The target is a bacterial [ribosomal protein bS18]-alanine N-acetyltransferase: MCEPAAVTIRPMETSDLDDVLLIEQASFPTPWKREHFLQEIHSHLSFPSVAVSHGAVIGYVCVMSLFEEAQIMDIAVAPGQRGRGVGDMLVEQAIAIAREKGAEQLVLEVRESNLAAIGLYERFGFVRYFVRKGYYEGKEDALLMEKVLR

The starting design is an 81-residue minibinder: MIEVSVEAGGLKIRLVKDDDIRKLYLDDKEVKATRGQILTAYAEDNKKVIAYLSFKKDKLRVKVEVIQDGEVISEIEKEEQ

Backbone model:
């Protein structure tokens, strides 16, 4: 019992939402609400996943896929768990889901100021392709990124 | 420029594709713009709109779903050549 617990990825369940909401509220100025995550869990087009360590949710990713396109709708890692490669695991999960569903591309939106996330996405082959002005709280631009899946 | 209008789930939904940019309007307000094929937005009354618009090889494909409280309450799909 002296070794670090393995991080596992599994589908998000309604019972995870208290932990998920704590992470969401700590991570974003305009957090999603509980009903938004419930809609992701119950939607046939959405595939939310959690990262779990020691029975606790330490991160999550919400992916949707329709026809040739998949999107990362939301992704976060608990603040005390950053730097452990959890973000990499969640991006790998999103790519795996997108490929399983037959998507030809995976897209996302990220704050231009979130250099750590942008760097992570670029390591996984996402490229920058569009900027939406004032998307976040009317103050910060969104950077749209895309990964072509083959 | 391609424009598709539908009414679904109690919403006036308009999809516009101009060159590489797609826009989603709900009740005449622009709520999303992207270069991707899928546009999503949350609306009042716990509604979520998922819209898809593509035009490839002269084939127009449109899908709109309105989801409320986790259930699809309206769905429209069109395919034209």
């Amino acid at each position: 019992m002296c070794e670090p617990a393995a991080v596992t990825i599994r589908p998000m369940e309604t019972s995870d939402l208290d932990d998920v909401l704590l992470i969401e509220q700590a991570s974003f100025p305009t957090p999603w609400k509980r009903e938004h995550f419930l809609q992701e869990i119950h939607s046939h087009l959405s595939f939310p996943s959690v990262a779990v360590s020691h029975g606790a949710v330490i991160g999550y990713v919400c992916v949707m896929s329709l026809f040739e396109e998949a999107q990362i709708m939301d992704i976060a890692v608990a603040p005390g768990q950053r730097g452990r490669g959890v973000g990499d695991m969640l991006v790998e999960q999103a790519i795996a889901i997108a490929r399983e569903k037959g998507a030809e591309q995976l897209v996302l939106e990220v704050r231009e100021s979130n250099l750590a996330a942008i760097g992570l996405y670029e390591r996984f082959g996402f490229v920058r392709y569009f900027v939406r002005k004032g998307y976040y709280e009317g103050k910060e631009d969104a950077l749209l990124m895309e990964k072509v899946l083959r | 420029m391609i424009e598709v209008s539908v009414e679904a789930g109690g919403l006036k939904i308009r999809l516009v594709k101009d060159d590489d940019i797609r826009k989603l309007y709900l009740d005449d307000k622009e709520v999303k713009a992207t270069r991707g094929q899928i546009l999503t937005a949350y609306a009042e009354d716990n509604k979520k709109v998922i819209a898809y618009l593509s035009f490839k090889k002269d084939k127009l494909r449109v899908k709109v779903e309105v989801i409320q409280d986790g259930e699809v309450i309206s769905e429209i799909e069109k395919e034209e050549q």

The site spans a polar target helix (His36, Gln39, Glu40), a hydrophobic patch (Leu45, Met64, Leu66, Phe67), a strand edge (Glu69, Gln71) and the surface around Phe130. All structures and changes in binding here are computed, not measured. Mutations are made in the binder's parent sequence, the best so far, and the residues they touch belong to the target.

The first design carries Ile38Asn and Asp69Ala. Ile38 rests on the target's Met64 and Leu66 and pairs its backbone with the strand edge, while Asp69 grazes Gln39. The predicted outcome is a steep decline in binding. No reliable pose emerges, plausibly because polar asparagine suits the hydrophobic patch poorly.

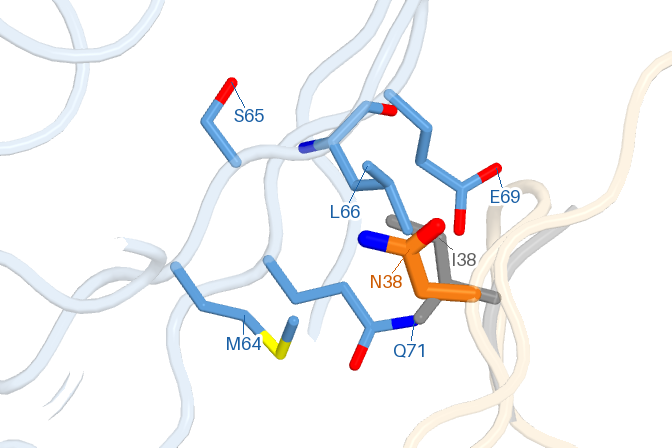
Ile38Asn on the parent's pose, with the old side chain gray, the new orange, and target residues including Met64 and Leu66 blue. These views use one predicted model apiece and draw its polar contacts as dashes; the discussion ignores those that don't recur across predictions.

Lys32Tyr replaces a lysine that bonds with the target's Glu109 and Tyr135, and Glu65Arg a glutamate hydrogen-bonded to His44. The pair strongly disfavors binding in the model. The binder cannot be placed with confidence, and either change of charge could be responsible.

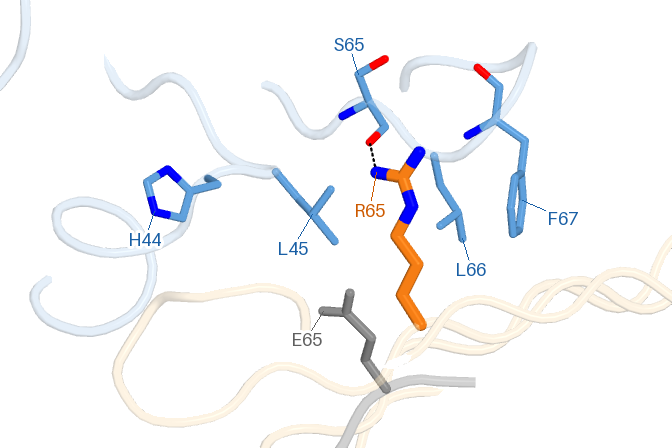
Glu65Arg near target His44, Leu45 and Leu66.

Next come Tyr42Phe and Glu77Gln. Tyr42 lies against the target's His36 and Gln39 and hydrogen-bonds to Glu40, while Glu77 skims Phe67. Per the model, these mutations probably boost affinity, and both are kept. Phe42 retains the packing and also reaches Trp32, suggesting that the ring matters more than its hydroxyl.

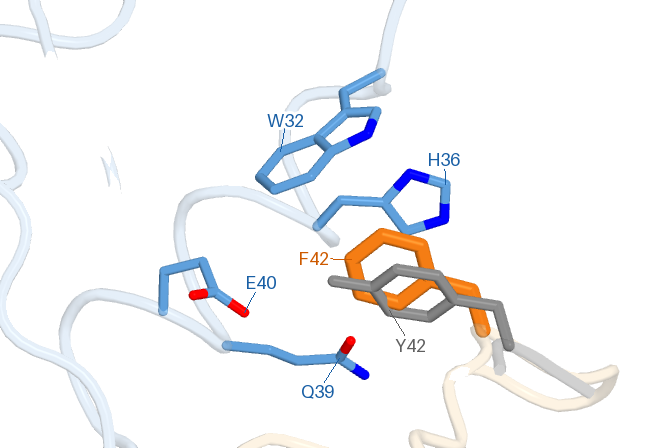
Tyr42Phe with target Trp32, His36, Gln39 and Glu40.

Arg35Tyr changes a loop residue lying on the target's Tyr129 and Phe130, and Ile67Leu one that just reaches the helix. The design is predicted to bind far more tightly and becomes the parent sequence. Tyr35 nestles among Phe130, Arg132 and Leu144, its backbone bonding to Glu109, while Leu67 meets Ser43. Better packing at either spot may outweigh the loss of two salt bridges.

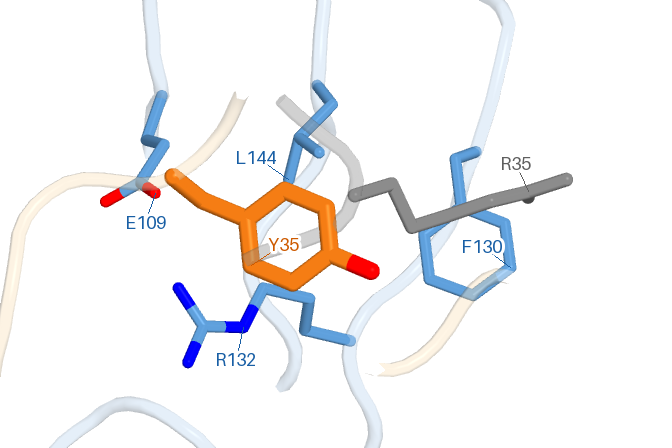
Arg35Tyr in the new pose, with target Glu109, Phe130, Arg132 and Leu144.

Gly36Phe adds a ring where glycine brushes the target's Glu69 and Gln71, and Gln77Glu restores a charge at a position without steady contact. When they are introduced, predicted binding is greatly weakened. No dependable pose is found, so contacts cannot explain why.

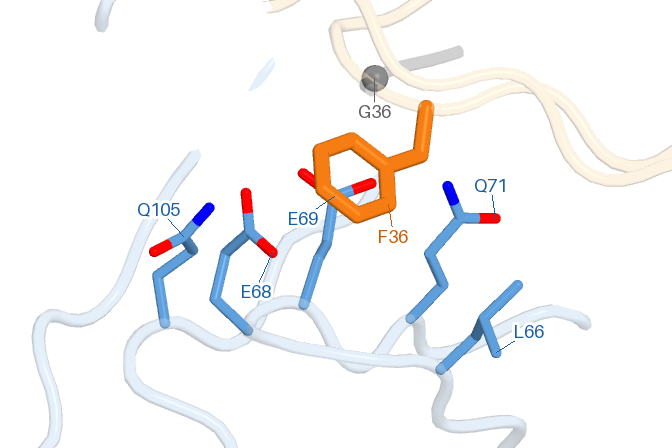
Gly36Phe on the parent's pose, near target Glu69, Gln71 and Gln105.

Another design combines Gly36Phe with Lys48Tyr and Lys63Ala. Lys48 forms a salt bridge with the target's Glu40, and Lys63 leans on Phe67. By the model's reckoning, this is a much weaker binder. It sits differently, with Phe36 on Tyr135, Tyr48 at His36 and Gln39, and Ala63 on Leu66. The lysines may have helped to orient it.

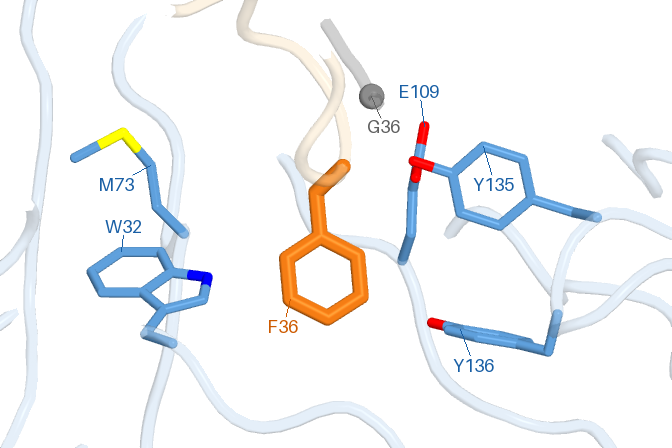
Gly36Phe in the new pose, near target Trp32, Met73 and Tyr135.

Lys32Val, Arg61Lys and Val72Ala change residues that respectively rest on the target's Tyr135, graze Phe67 and graze His44. The computed outcome is a large decline. Lys61 lies against Phe67, but Val32 and Ala72 make no steady contact, perhaps because they are too short.

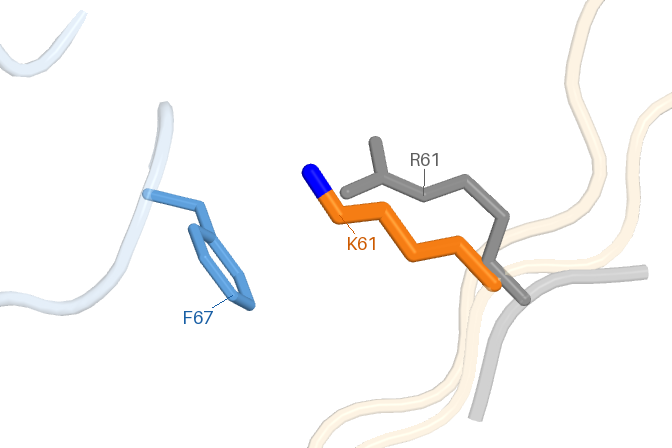
Arg61Lys beside target Phe67.

Asn46Leu and Gly70Leu alter two binder loops. The Asn46 backbone bonds to the target's Gln39, and Gly70 skims the same helix. Together they are predicted to disfavor binding heavily, and the pose is uncertain. Asparagine and glycine can adopt turn conformations that strain leucine, a possible cause.

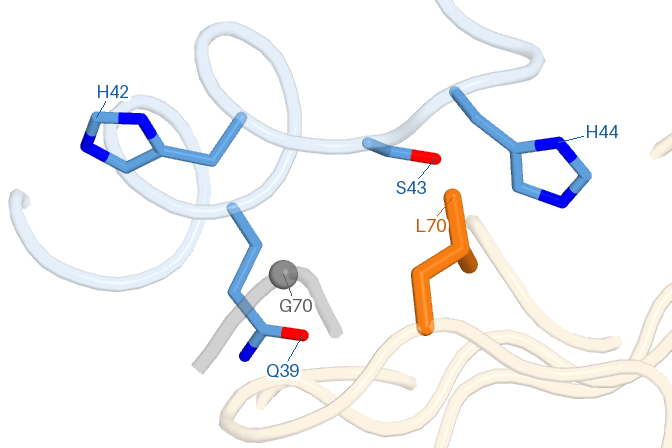
Gly70Leu on the parent's pose, near target Gln39, His42 and Ser43.

Ala33Glu now accompanies Gly36Phe and Lys48Tyr. The Ala33 backbone bonds to the target's Arg132 and Tyr135, Gly36 brushes the strand edge, and Lys48 pairs with Glu40. According to the model, affinity probably rises, and all three enter the parent sequence. Phe36 settles among Gln71, Val107, Leu108, Glu109 and Leu144, while Tyr48 hydrogen-bonds to His36 and Glu40. Both rings fared badly alongside Lys63Ala, so their effect seems to depend on the binder keeping Lys63, gaining Glu33, or both.

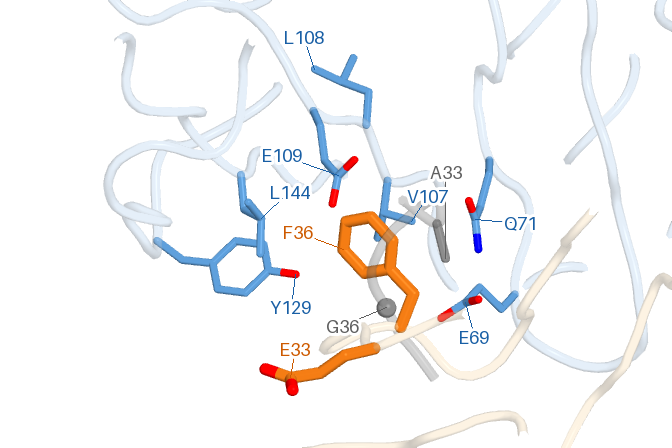
Gly36Phe and Ala33Glu, with target Gln71, Val107, Glu109 and Leu144.

Ile50Tyr, Glu65Gln and Gln68Tyr follow. Ile50 covers the target's Leu45 and Met64, Glu65 bonds to Ser43 and His44, and Gln68 grazes Gln39. Modelled binding is likely looser than the parent's. Tyr50 bonds to Glu40 and Ser46, but Tyr48 loses its bond to Glu40 and Gln65 lets go of His44, so the new bonds may not repay those lost.

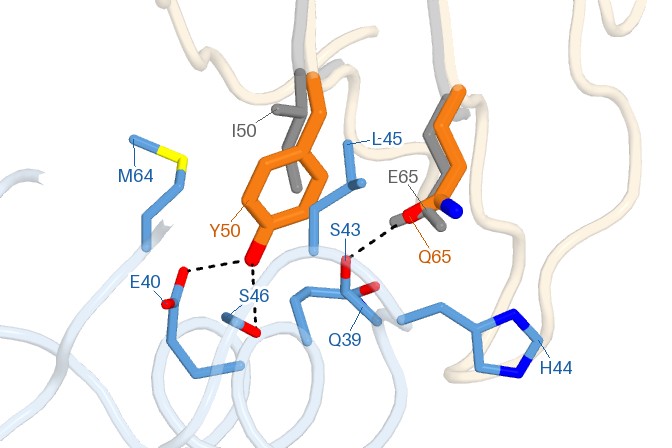
Ile50Tyr and Glu65Gln, with target Glu40, Ser43, His44 and Met64.

Tyr35Leu removes the ring beside the target's Phe130, while Tyr52Phe and Lys56Ile remove a hydrogen bond and a salt bridge to its Glu68. With these introduced, computed binding weakens sharply. No pose is trustworthy, though leaving Glu68 without two polar partners could contribute.

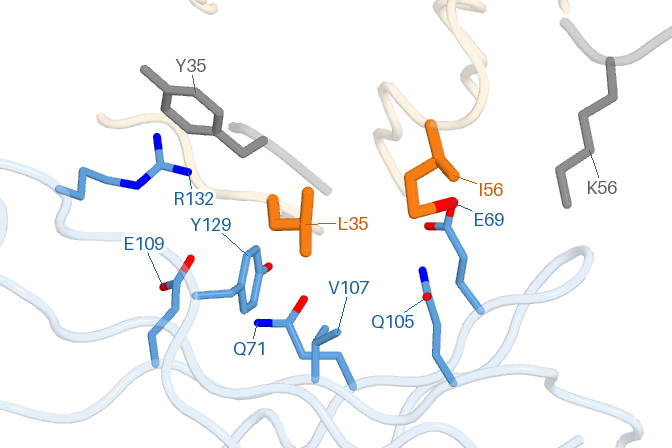
Tyr35Leu and Lys56Ile, with target Glu69, Glu109 and Arg132.

Asp19Glu changes a residue with no steady contact, while Tyr35Arg and Phe36Ala replace both rings on the target's Leu144. The model reckons this a far weaker binder. Arg35 still reaches Phe130 and Leu144, but Ala36 scarcely meets Val107, which points to lost hydrophobic packing.

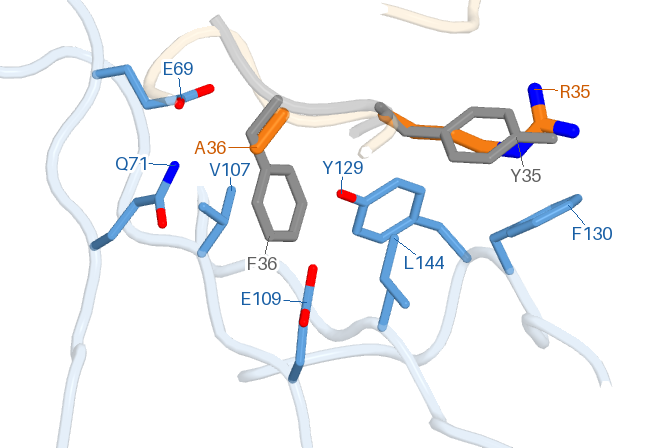
Phe36Ala and Tyr35Arg, with target Val107, Phe130 and Leu144.

Glu65Arg and Glu75Met replace two glutamates bonded to the target's His44, and Gly70Thr a glycine whose backbone bonds to Gln39. The predicted result is a severe decline, with no well-defined pose. Both designs containing Arg65 behave this way, hinting that positive charge is unwelcome here, although neither isolates it.

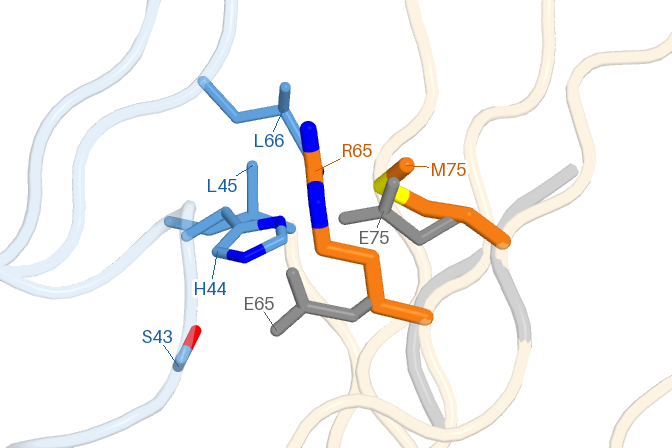
Glu65Arg and Glu75Met on the parent's pose, near target Ser43 and His44.

Glu65Asp and Glu75Lys alter the same partners of His44, and Asp69Ala a residue grazing Gln39. This set strongly disfavors modelled binding. Asp65 holds His44 but loses Ser43 and Leu45, and Lys75 hardly reaches His44. Shorter reach and reversed charge are both plausible causes.

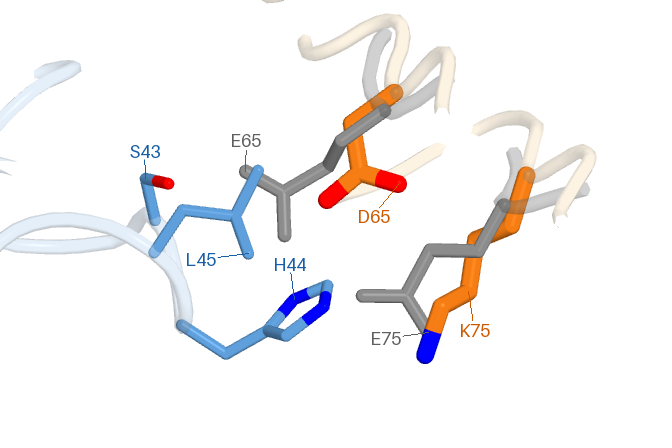
Glu65Asp and Glu75Lys beside target Ser43, His44 and Leu45.

Thr34Gly and Gln37Ala flank the binder's aromatic pair. Thr34 skims the target's Glu109 and Arg132, and Gln37 bonds to Glu68 and Glu69. Per the model, affinity probably falls a long way. The Gly34 and Ala37 backbones bond to Tyr135 and Gln71, while Tyr35 leaves Phe130 for Trp32 and Met73. A more flexible loop may position its rings less well.

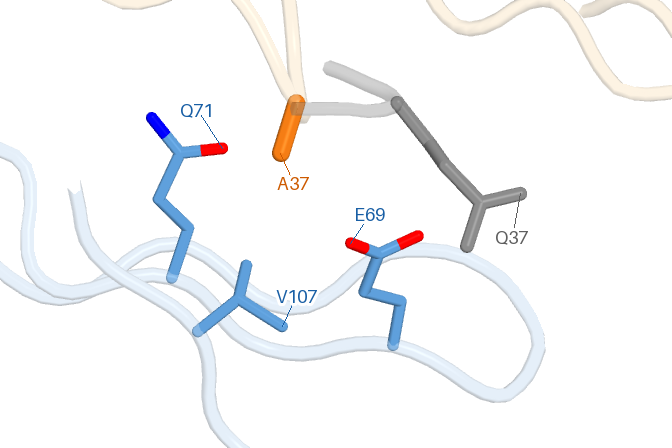
Gln37Ala in the new pose, with target Glu69, Gln71 and Val107.

Ser54Gln lengthens a residue that just reaches the target's Glu68, and Arg61Asn shortens one lying on Phe67. Predicted binding is about on par with the parent sequence, which is retained. Gln54 bonds to Glu68, but Lys56 loses its salt bridge there and Asn61 leaves Phe67, so gains and losses may cancel.

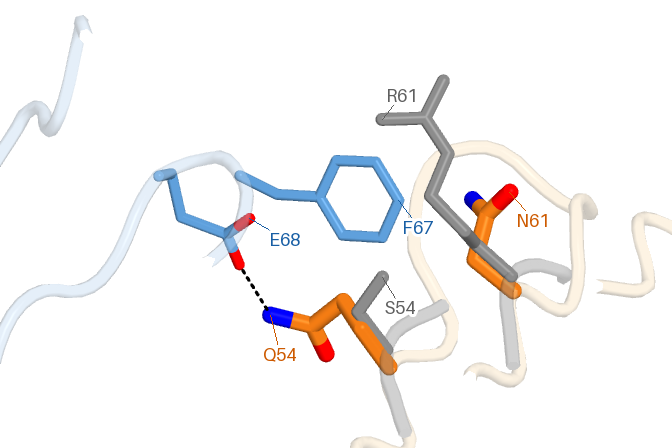
Ser54Gln and Arg61Asn beside target Phe67 and Glu68.

The best design carries Ala33Glu, Arg35Tyr, Gly36Phe, Tyr42Phe, Lys48Tyr, Ile67Leu and Glu77Gln. Its interface is confidently modelled, and it is predicted to bind far better than the start: MIEVSVEAGGLKIRLVKDDDIRKLYLDDKEVKETYFQILTAFAEDNKYVIAYLSFKKDKLRVKVEVLQDGEVISEIQKEEQ

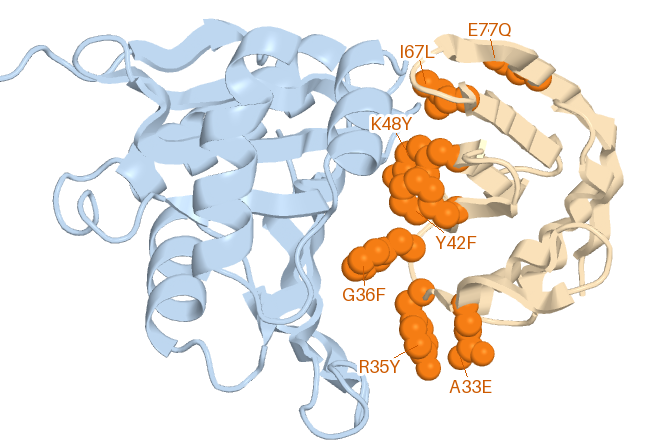
The final complex, with the target pale blue, the binder pale orange and mutated side chains as orange spheres.

The predictions favor a binder that pairs its backbone at Gln37 and Ile38 with the target's strand edge and covers the hydrophobic patch with Ile38, Ile50 and Tyr52. On one side, they favor aromatic rings at binder positions 35 and 36, against the target's Phe130, Val107 and Leu144. On the other, they favor Phe42, Tyr48 and Leu67 along the target helix. Polar partners complete the interface, with binder Glu65 and Glu75 serving target His44, and binder Gln37, Tyr52 and Lys56 serving target Glu68.

The predictions argue against a polar residue at binder position 38, replacing Glu65, trimming Lys63 or the segment from 32 to 37, and bulky hydrophobic residues at loop positions 46 and 70. Because every design changes several residues, each of these preferences remains an inference.